# Substitutions in a nanobody modelled against nicotinamide N-methyltransferase

The target was nicotinamide N-methyltransferase from a frog of the Hyloidea, an enzyme that methylates nicotinamide. The site combined a helical surface bearing hydrophobic and basic side chains with an adjacent, highly charged stretch of strand and loop. All structures and effects on binding were computed, and none was measured.

Target sequence: MDSCLKLHYPSHEINTRMLLQDYFSQHVPYSIFKESTINMMRCCYKVFSSGLVTGDTLIDISLGPIIVHLLSVGEFFKEISILKFNDAPIKELELWKNKDPEAFDWTHTLKLFMELKGISRDGWQDAEEMLRGKVKHIVKCDFSKTNPTQPFALPRADCVTCMWGLEMISRDHEEFRATLRKISNLIRLGGHLLIYADINATYFKVGEDKYHLLNLDDDFLRKTLIDAGFAIVQYENLEREACTDRLDHEQKAFVVARKVMET

Starting nanobody sequence: EVQLVESGGGVVQPGGSLRLSCAASGSIEGLDLMAWYRQAPGKQRELVALINIFGDTRSADSVKGRFTISRVNAKDTVYLQMNSLRPEDTALYYCYMRNLEGFDQTKYWGQGTLVTVSS

In silico complex, binder last:
Amino acid sequence: MDSCLKLHYPSHEINTRMLLQDYFSQHVPYSIFKESTINMMRCCYKVFSSGLVTGDTLIDISLGPIIVHLLSVGEFFKEISILKFNDAPIKELELWKNKDPEAFDWTHTLKLFMELKGISRDGWQDAEEMLRGKVKHIVKCDFSKTNPTQPFALPRADCVTCMWGLEMISRDHEEFRATLRKISNLIRLGGHLLIYADINATYFKVGEDKYHLLNLDDDFLRKTLIDAGFAIVQYENLEREACTDRLDHEQKAFVVARKVMET
Amino acid sequence: EVQLVESGGGVVQPGGSLRLSCAASGSIEGLDLMAWYRQAPGKQRELVALINIFGDTRSADSVKGRFTISRVNAKDTVYLQMNSLRPEDTALYYCYMRNLEGFDQTKYWGQGTLVTVSS
């Protein structure tokens, strides 16, 4: 039943509203929200605010229509291009960018971000508008193609973020390796790759639907990054706090890698 | 200077029970997580169980169903009830507490309390 019934993203689309409701809404249990939102915001903000990673341009290659990590990016980068594997998350992000009343309401997350920065929650609208102004492109991405964003050509970026993208779209470890090499080509020499990924996981659920995750361990992730021309600057293991049957990860990893070699 | 003070360790026979407790010497602003870790001789420190400020818990597979973590809401105090103890549970048990203030966090560790399970 379980292994035969796993869906494979992006071949089977994810219900984007249900993904947001299950993992990112204000009604989600804290133990899930801690990992989906708070940890990701903290990891990203500390990297950018400390000056460890700097630049003008960023390409985001993350699961779903999430903006939680981009709140930090918008403060420190000038241009953001968002790449998605399917049309549904693009549509949701366009609703958000255009201030459509049907868009998902990020107010709770924005207020929390301001609070975590030690600033009054009153500035959250300005933070959201700043981020909207920084998002220059929202485009479909297909890593089976030589140019993943064809016919659109993206210049190499100073930074790429991959928050739960790769383990979801990769059917096996060889496909993961191939995709990572293509992501490396989106980054300038000396630029950075940030990854937030599930470790030793096999699935995640959205509503009643169970999706495949490629099983990654720390050793595989480290070796694959090195083989793709990266030096690991920071590798942080995050203990699983999530109390739910929706997920089976043992830990999460947040990784900062610098591109030191063309491959 | 907040310190974590553990108690309740000792020697017990297989199948026995122990209750570990840990209290902070002072108030920890922004306390968000409390946990127990353990380290057996020659092994790395590993998570045993954690509890957040809302009472959500998670335990390592090796102790699931046997160990229960709990907390006292009005105090920075955490407990570990250890039942059906096995020789492989022999380790130095560390109390852990973490605050979260903005994007910063501070981790507090106890000195450890020894649990020995021997026949």

Residues were numbered sequentially along each chain, without an antibody numbering scheme. Initially, the nanobody's Phe103, in CDR3, lay among the target's helical residues Met41, Arg42, Tyr45, Phe113, Leu116 and Lys117. Its Arg58 and Arg98 engaged the target's Arg240 and Glu241, respectively. Each variant was made from, and compared with, the best design so far, termed the reference.

## Leucine 100 to tyrosine

Changing leucine 100 to tyrosine in CDR3 weakened predicted binding. The leucine had grazed the target's Lys34, Ile38 and Arg42, whereas the tyrosine rested against Arg42 alone. Elsewhere, the nanobody's Asp32 gained a salt bridge to target Lys34, and its Tyr37 a hydrogen bond to target Glu239. These apparently favorable contacts left the decline unexplained.

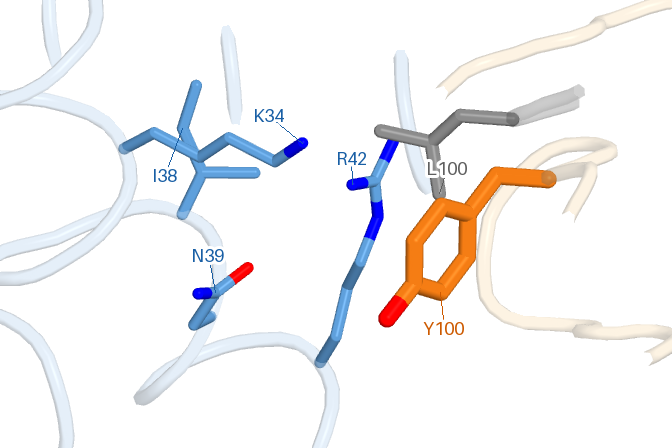
Leucine 100 to tyrosine near target Lys34, Ile38 and Arg42, with the old side chain gray, the new one orange and target residues blue. Each close-up shows one of several predicted models, with close polar atoms joined by dashes; the text goes by what most predictions agree on, which may be fewer bonds.

## Asparagine 52 to leucine

Predicted binding was weaker with asparagine 52 changed to leucine in CDR2. Light contact with the target's Tyr30 and Ser31 gave way to firmer contact with Ser31. Leucine is similar in size but cannot hydrogen-bond through its side chain, which may have suited this polar surface poorly.

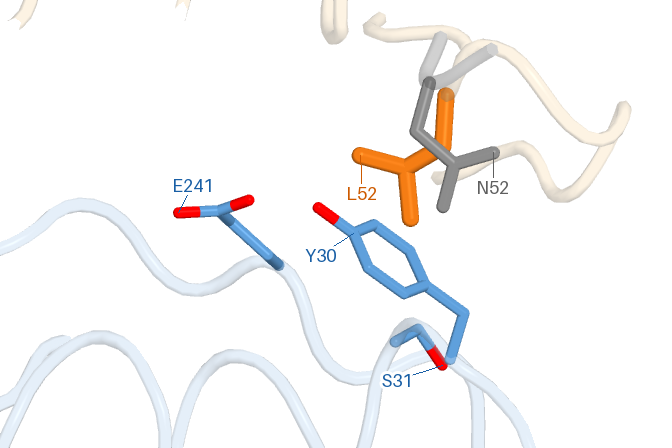
Asparagine 52 to leucine beside target Tyr30, Ser31 and Glu241.

## Glutamate 29 to aspartate and phenylalanine 54 to glutamate

Together, glutamate 29 to aspartate in CDR1 and phenylalanine 54 to glutamate in CDR2 gave stronger predicted binding, and this variant became the reference. Neither residue at position 29 contacted the target steadily. Glu54 lay against target Tyr30 as the phenylalanine had, so that contact did not require an aromatic ring. The nanobody's Ile53 also met Tyr30, and its Asp32 and Tyr37 formed the bonds seen in the Tyr100 variant. Neither substitution could be credited separately.

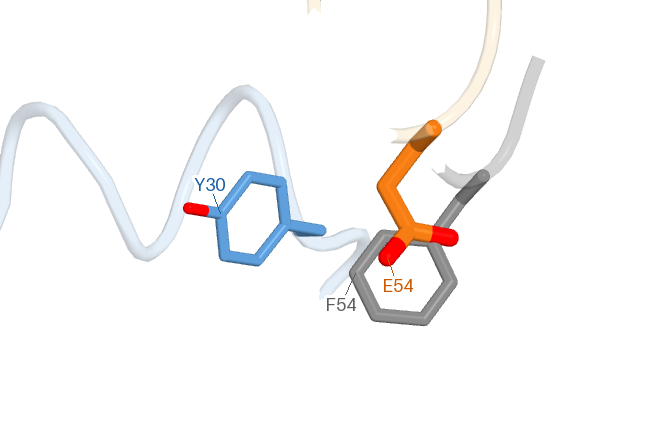
Phenylalanine 54 to glutamate beside target Tyr30.

## Asparagine 52 to glycine

Substituting asparagine 52 with glycine left predicted binding far weaker. The asparagine had lightly touched target Tyr30, Ser31 and Glu241, and without it the nanobody could not be placed reliably. As with leucine, the missing amide may have mattered, and glycine may also have loosened CDR2.

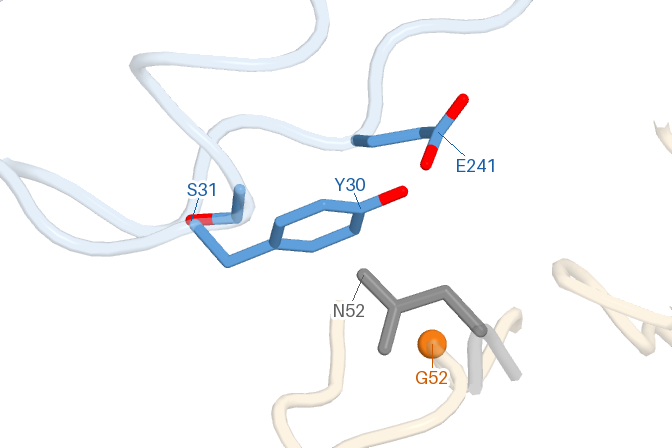
Asparagine 52 to glycine near target Tyr30, Ser31 and Glu241.

## Leucine 100 to glutamine

Leucine 100 to glutamine strengthened predicted binding and was carried forward. The glutamine kept the light contacts with target Lys34, Ile38 and Arg42 and also reached Leu116, while the nanobody's Asp56 settled against target Ser31. A flexible, polar side chain plausibly suited this partly charged surface better than leucine or the bulky tyrosine.

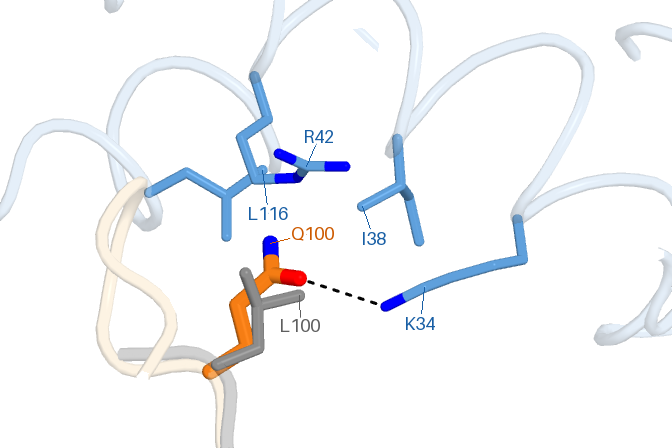
Leucine 100 to glutamine among target Lys34, Ile38, Arg42 and Leu116.

## Arginine 58 to phenylalanine

With arginine 58 changed to phenylalanine in CDR2, predicted binding became weaker. The arginine had formed a salt bridge with target Glu239 and a hydrogen bond to the backbone of target Arg240. Phenylalanine still lay against Arg240 but could make neither bond. The nanobody's Tyr96 and Arg98 engaged Glu239 as its Tyr37 let go, and its Ile53 left target Tyr30. The arginine's bonds thus seemed to outweigh any repulsion from Arg240.

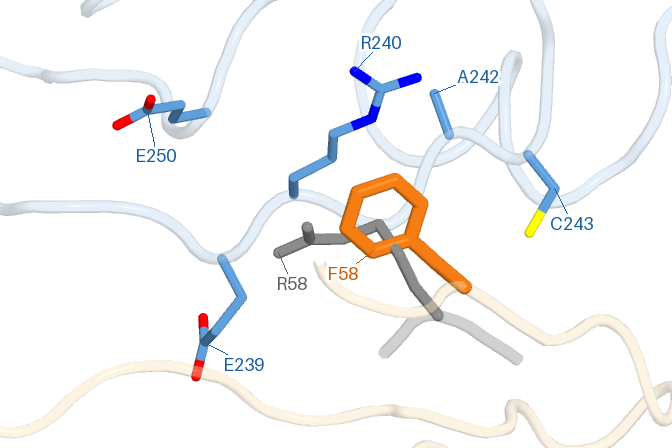
Arginine 58 to phenylalanine near target Glu239, Arg240 and Glu250.

## Glycine 102 to proline

A large loss of predicted binding followed the change of glycine 102 to proline in CDR3. The glycine had only brushed target Leu116, yet the variant had no dependable binding orientation. Proline restricts the backbone and may have prevented the loop from presenting the neighboring Phe103.

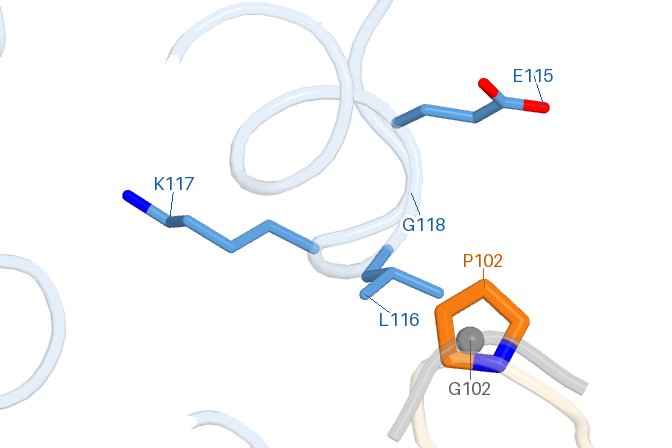
Glycine 102 to proline, overlaid on the reference pose near target Leu116 and Lys117.

## Glutamate 54 to valine, glycine 102 to valine and phenylalanine 103 to tyrosine

Predicted binding was much weaker when glutamate 54 to valine, glycine 102 to valine and phenylalanine 103 to tyrosine were combined. No reliable complex emerged, so the contacts of Glu54 with target Tyr30 and of Phe103 with the helices had no clear counterpart. A branched residue at 102 could have strained the loop, or the added hydroxyl at 103 could have been hard to bury, but the causes were not separable.

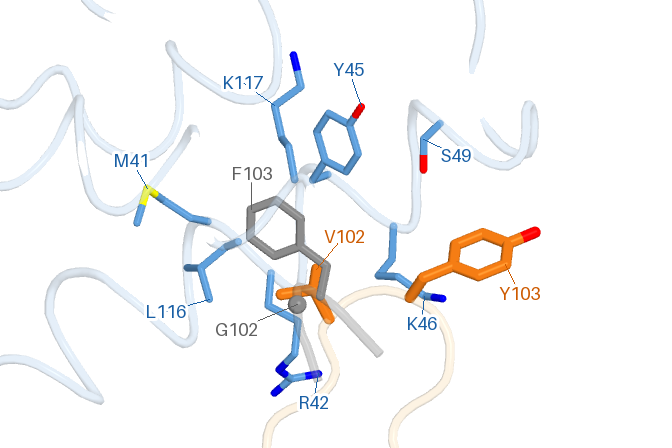
Phenylalanine 103 to tyrosine and glycine 102 to valine, overlaid on the reference pose near target Met41, Tyr45 and Leu116.

## Glycine 30 to asparagine, methionine 34 to serine and isoleucine 53 to serine

Glycine 30 to asparagine and methionine 34 to serine in CDR1, with isoleucine 53 to serine in CDR2, produced stronger predicted binding and a new reference. Neither CDR1 position held a steady target contact before or after. Ser53 touched target Tyr30 more lightly than isoleucine had, and the nanobody's Asp56 left target Ser31. However, its Asn52 now hydrogen-bonded to target Glu241, so the substitutions may jointly have acted by repositioning that amide.

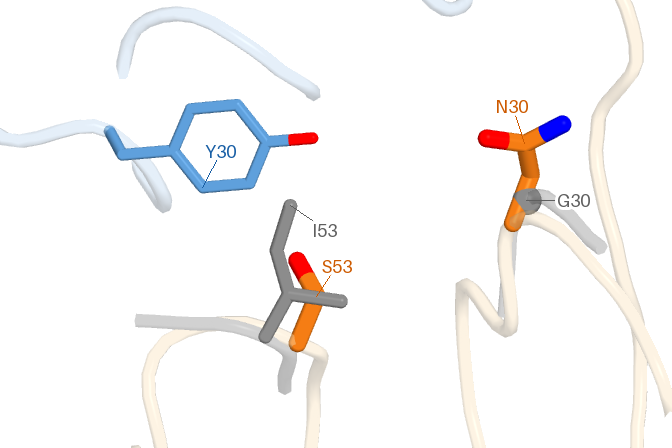
Isoleucine 53 to serine and glycine 30 to asparagine, shown with target Tyr30.

## Glutamine 105 to tryptophan and lysine 107 to tyrosine

Glutamine 105 to tryptophan and lysine 107 to tyrosine, both in CDR3, left predicted binding essentially unchanged and were not retained. Trp105 kept the glutamine's contact with target Arg42 and added Asn39 and Leu238. Tyr107 skimmed target Arg42 and Glu236, where lysine had made no steady contact, and the nanobody's Phe103 gained a backbone hydrogen bond to Arg42. The broader interface brought no evident benefit.

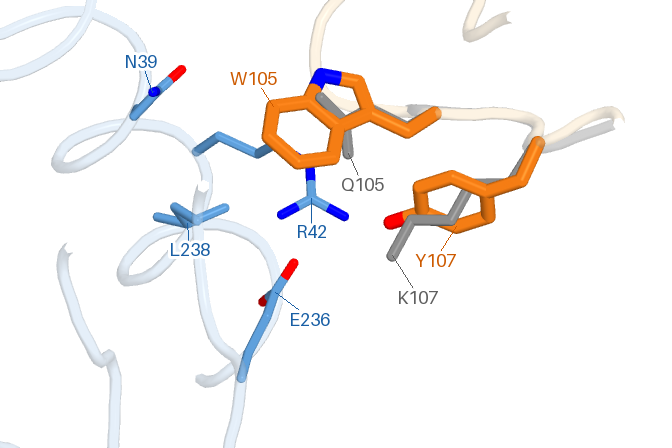
Glutamine 105 to tryptophan and lysine 107 to tyrosine near target Asn39, Arg42, Glu236 and Leu238.

## Aspartate 56 to leucine and phenylalanine 103 to asparagine

Pairing aspartate 56 to leucine in CDR2 with phenylalanine 103 to asparagine made predicted binding far weaker, and the nanobody's position became uncertain. Asp56 had only skirted target Ser31 and Cys243, whereas Phe103 had nestled between the helices and shared a backbone hydrogen bond with target Leu116. Putting a small amide in this largely nonpolar pocket was the likelier cause, although it was not tested alone.

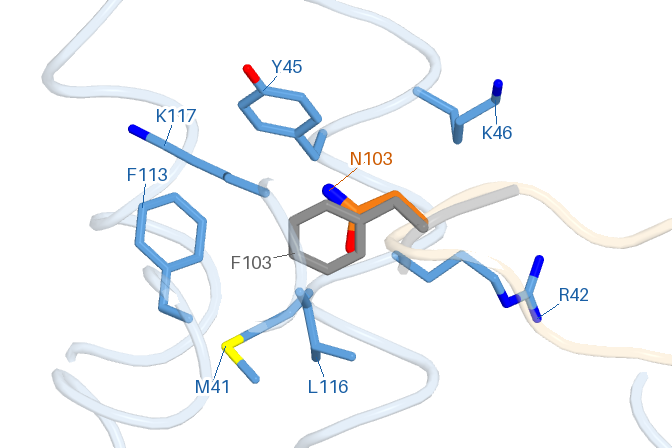
Phenylalanine 103 to asparagine, overlaid on the reference pose among target Met41, Tyr45, Phe113 and Leu116.

## Glutamine 100 to leucine

Reverting glutamine 100 to leucine weakened predicted binding. Glutamine's light contact with target Ile38 and Arg42 was replaced by closer contact with Arg42, and the backbone bond between the nanobody's Phe103 and target Leu116 disappeared. Glutamine was therefore preferred in both backgrounds, while neither residue that pressed on Arg42 from this position had helped.

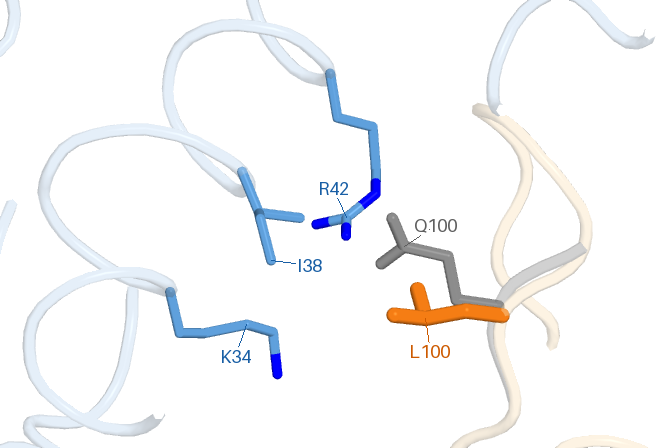
Glutamine 100 to leucine beside target Lys34, Ile38 and Arg42.

## Asparagine 52 to aspartate and phenylalanine 103 to isoleucine

Asparagine 52 to aspartate with phenylalanine 103 to isoleucine yielded much weaker predicted binding. The nanobody moved to a different pose, with Asp52 against target His12 and Ile103 against target Arg17, Lys91 and Glu92. At the original site, aspartate would have faced the like charge of Glu241, and isoleucine might have filled the helical pocket poorly. Either could have prompted the move.

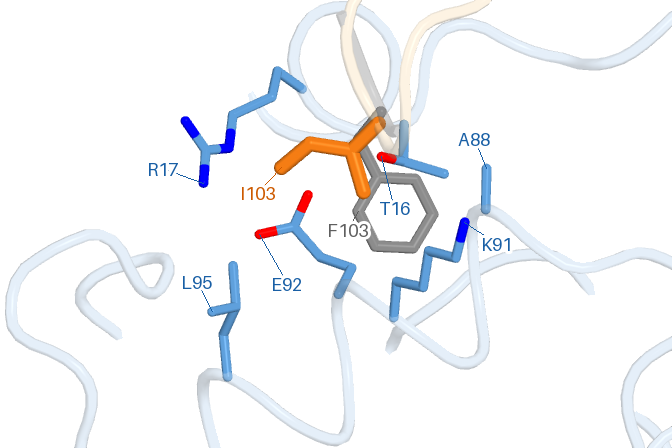
Phenylalanine 103 to isoleucine, with the reference nanobody overlaid on the variant's pose near target Arg17, Lys91 and Glu92.

## Leucine 33 to histidine

Predicted binding weakened when leucine 33 was changed to histidine in CDR1. The leucine had rested against target Glu241, and the histidine hydrogen-bonded to it instead. Since the nanobody's Asn52 and Arg98 already served that carboxylate, another polar partner may have been worth less than the nonpolar contact it replaced.

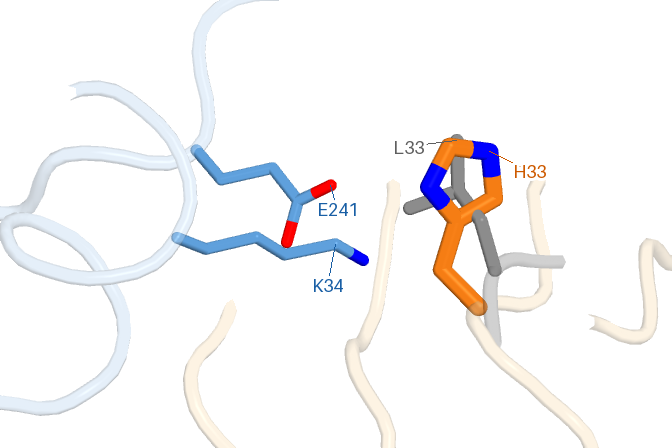
Leucine 33 to histidine beside target Lys34 and Glu241.

## Aspartate 32 to valine and leucine 50 to isoleucine

Aspartate 32 to valine in CDR1 and leucine 50 to isoleucine in CDR2 together caused a steep fall in predicted binding, with no convincing placement on the target. Valine could not reproduce the salt bridge from Asp32 to target Lys34. Leu50 had lightly contacted target Glu239, Arg240 and Glu241, and isoleucine's different branching may also have contributed.

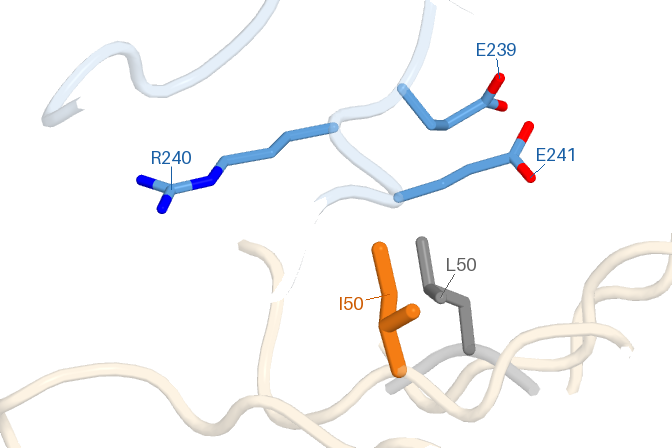
Leucine 50 to isoleucine near target Glu239, Arg240 and Glu241.

## Serine 34 to methionine, asparagine 99 to threonine and glutamate 101 to arginine

Predicted binding stayed about the same after serine 34 to methionine in CDR1, with asparagine 99 to threonine and glutamate 101 to arginine in CDR3, so the reference stood. None of these positions engaged the target steadily in either design, which may explain why even a charge reversal was tolerated.

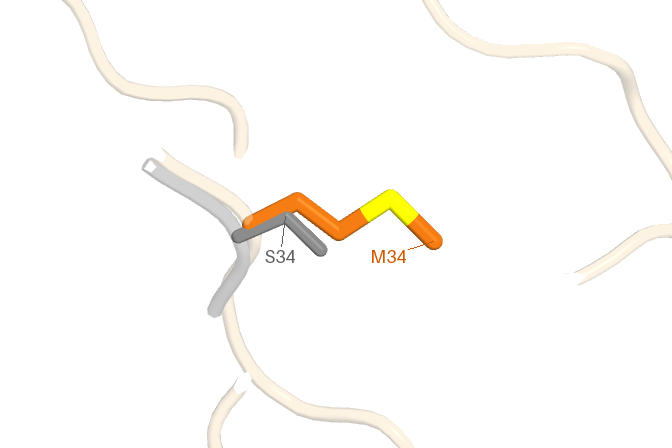
Serine 34 to methionine, with no target residue close enough to be drawn.

## The resulting design and the preferences of the site

The best design carried Asp29, Asn30, Ser34, Ser53, Glu54 and Gln100. Its predicted binding was far stronger than that of the starting nanobody, and its interface was modelled with confidence.

Final nanobody sequence: EVQLVESGGGVVQPGGSLRLSCAASGSIDNLDLSAWYRQAPGKQRELVALINSEGDTRSADSVKGRFTISRVNAKDTVYLQMNSLRPEDTALYYCYMRNQEGFDQTKYWGQGTLVTVSS

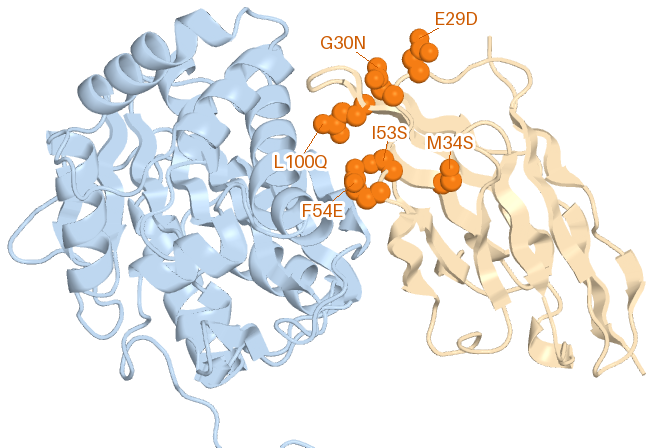
The final complex, with the target pale blue, the nanobody pale orange and side chains that differ from the start as orange spheres.

On the helical surface, the predictions favored phenylalanine at nanobody position 103, seated among target Met41, Tyr45, Phe113 and Leu116, with glycine before it and glutamine at 100. Every replacement of Phe103 fared poorly, though always alongside other substitutions. The nanobody's Asp32 and Asp104 complemented target Lys34 and Lys46, while its Glu54 and Gln105 lay against target Tyr30 and Arg42.

Along the strand and loop, the predictions favored hydrogen-bond donors: the nanobody's Asn52 and Arg98 for target Glu241, its Arg58 for the backbone of target Arg240, and its Tyr37 for target Glu239. Nanobody Leu33 and Leu47 supplied nonpolar contact beside them. The predictions argued against removing the amide at 52, the arginine at 58 or the leucine at 33, against proline at 102, and against leucine or tyrosine at 100. Added aromatic bulk at 105 and 107 offered no predicted gain.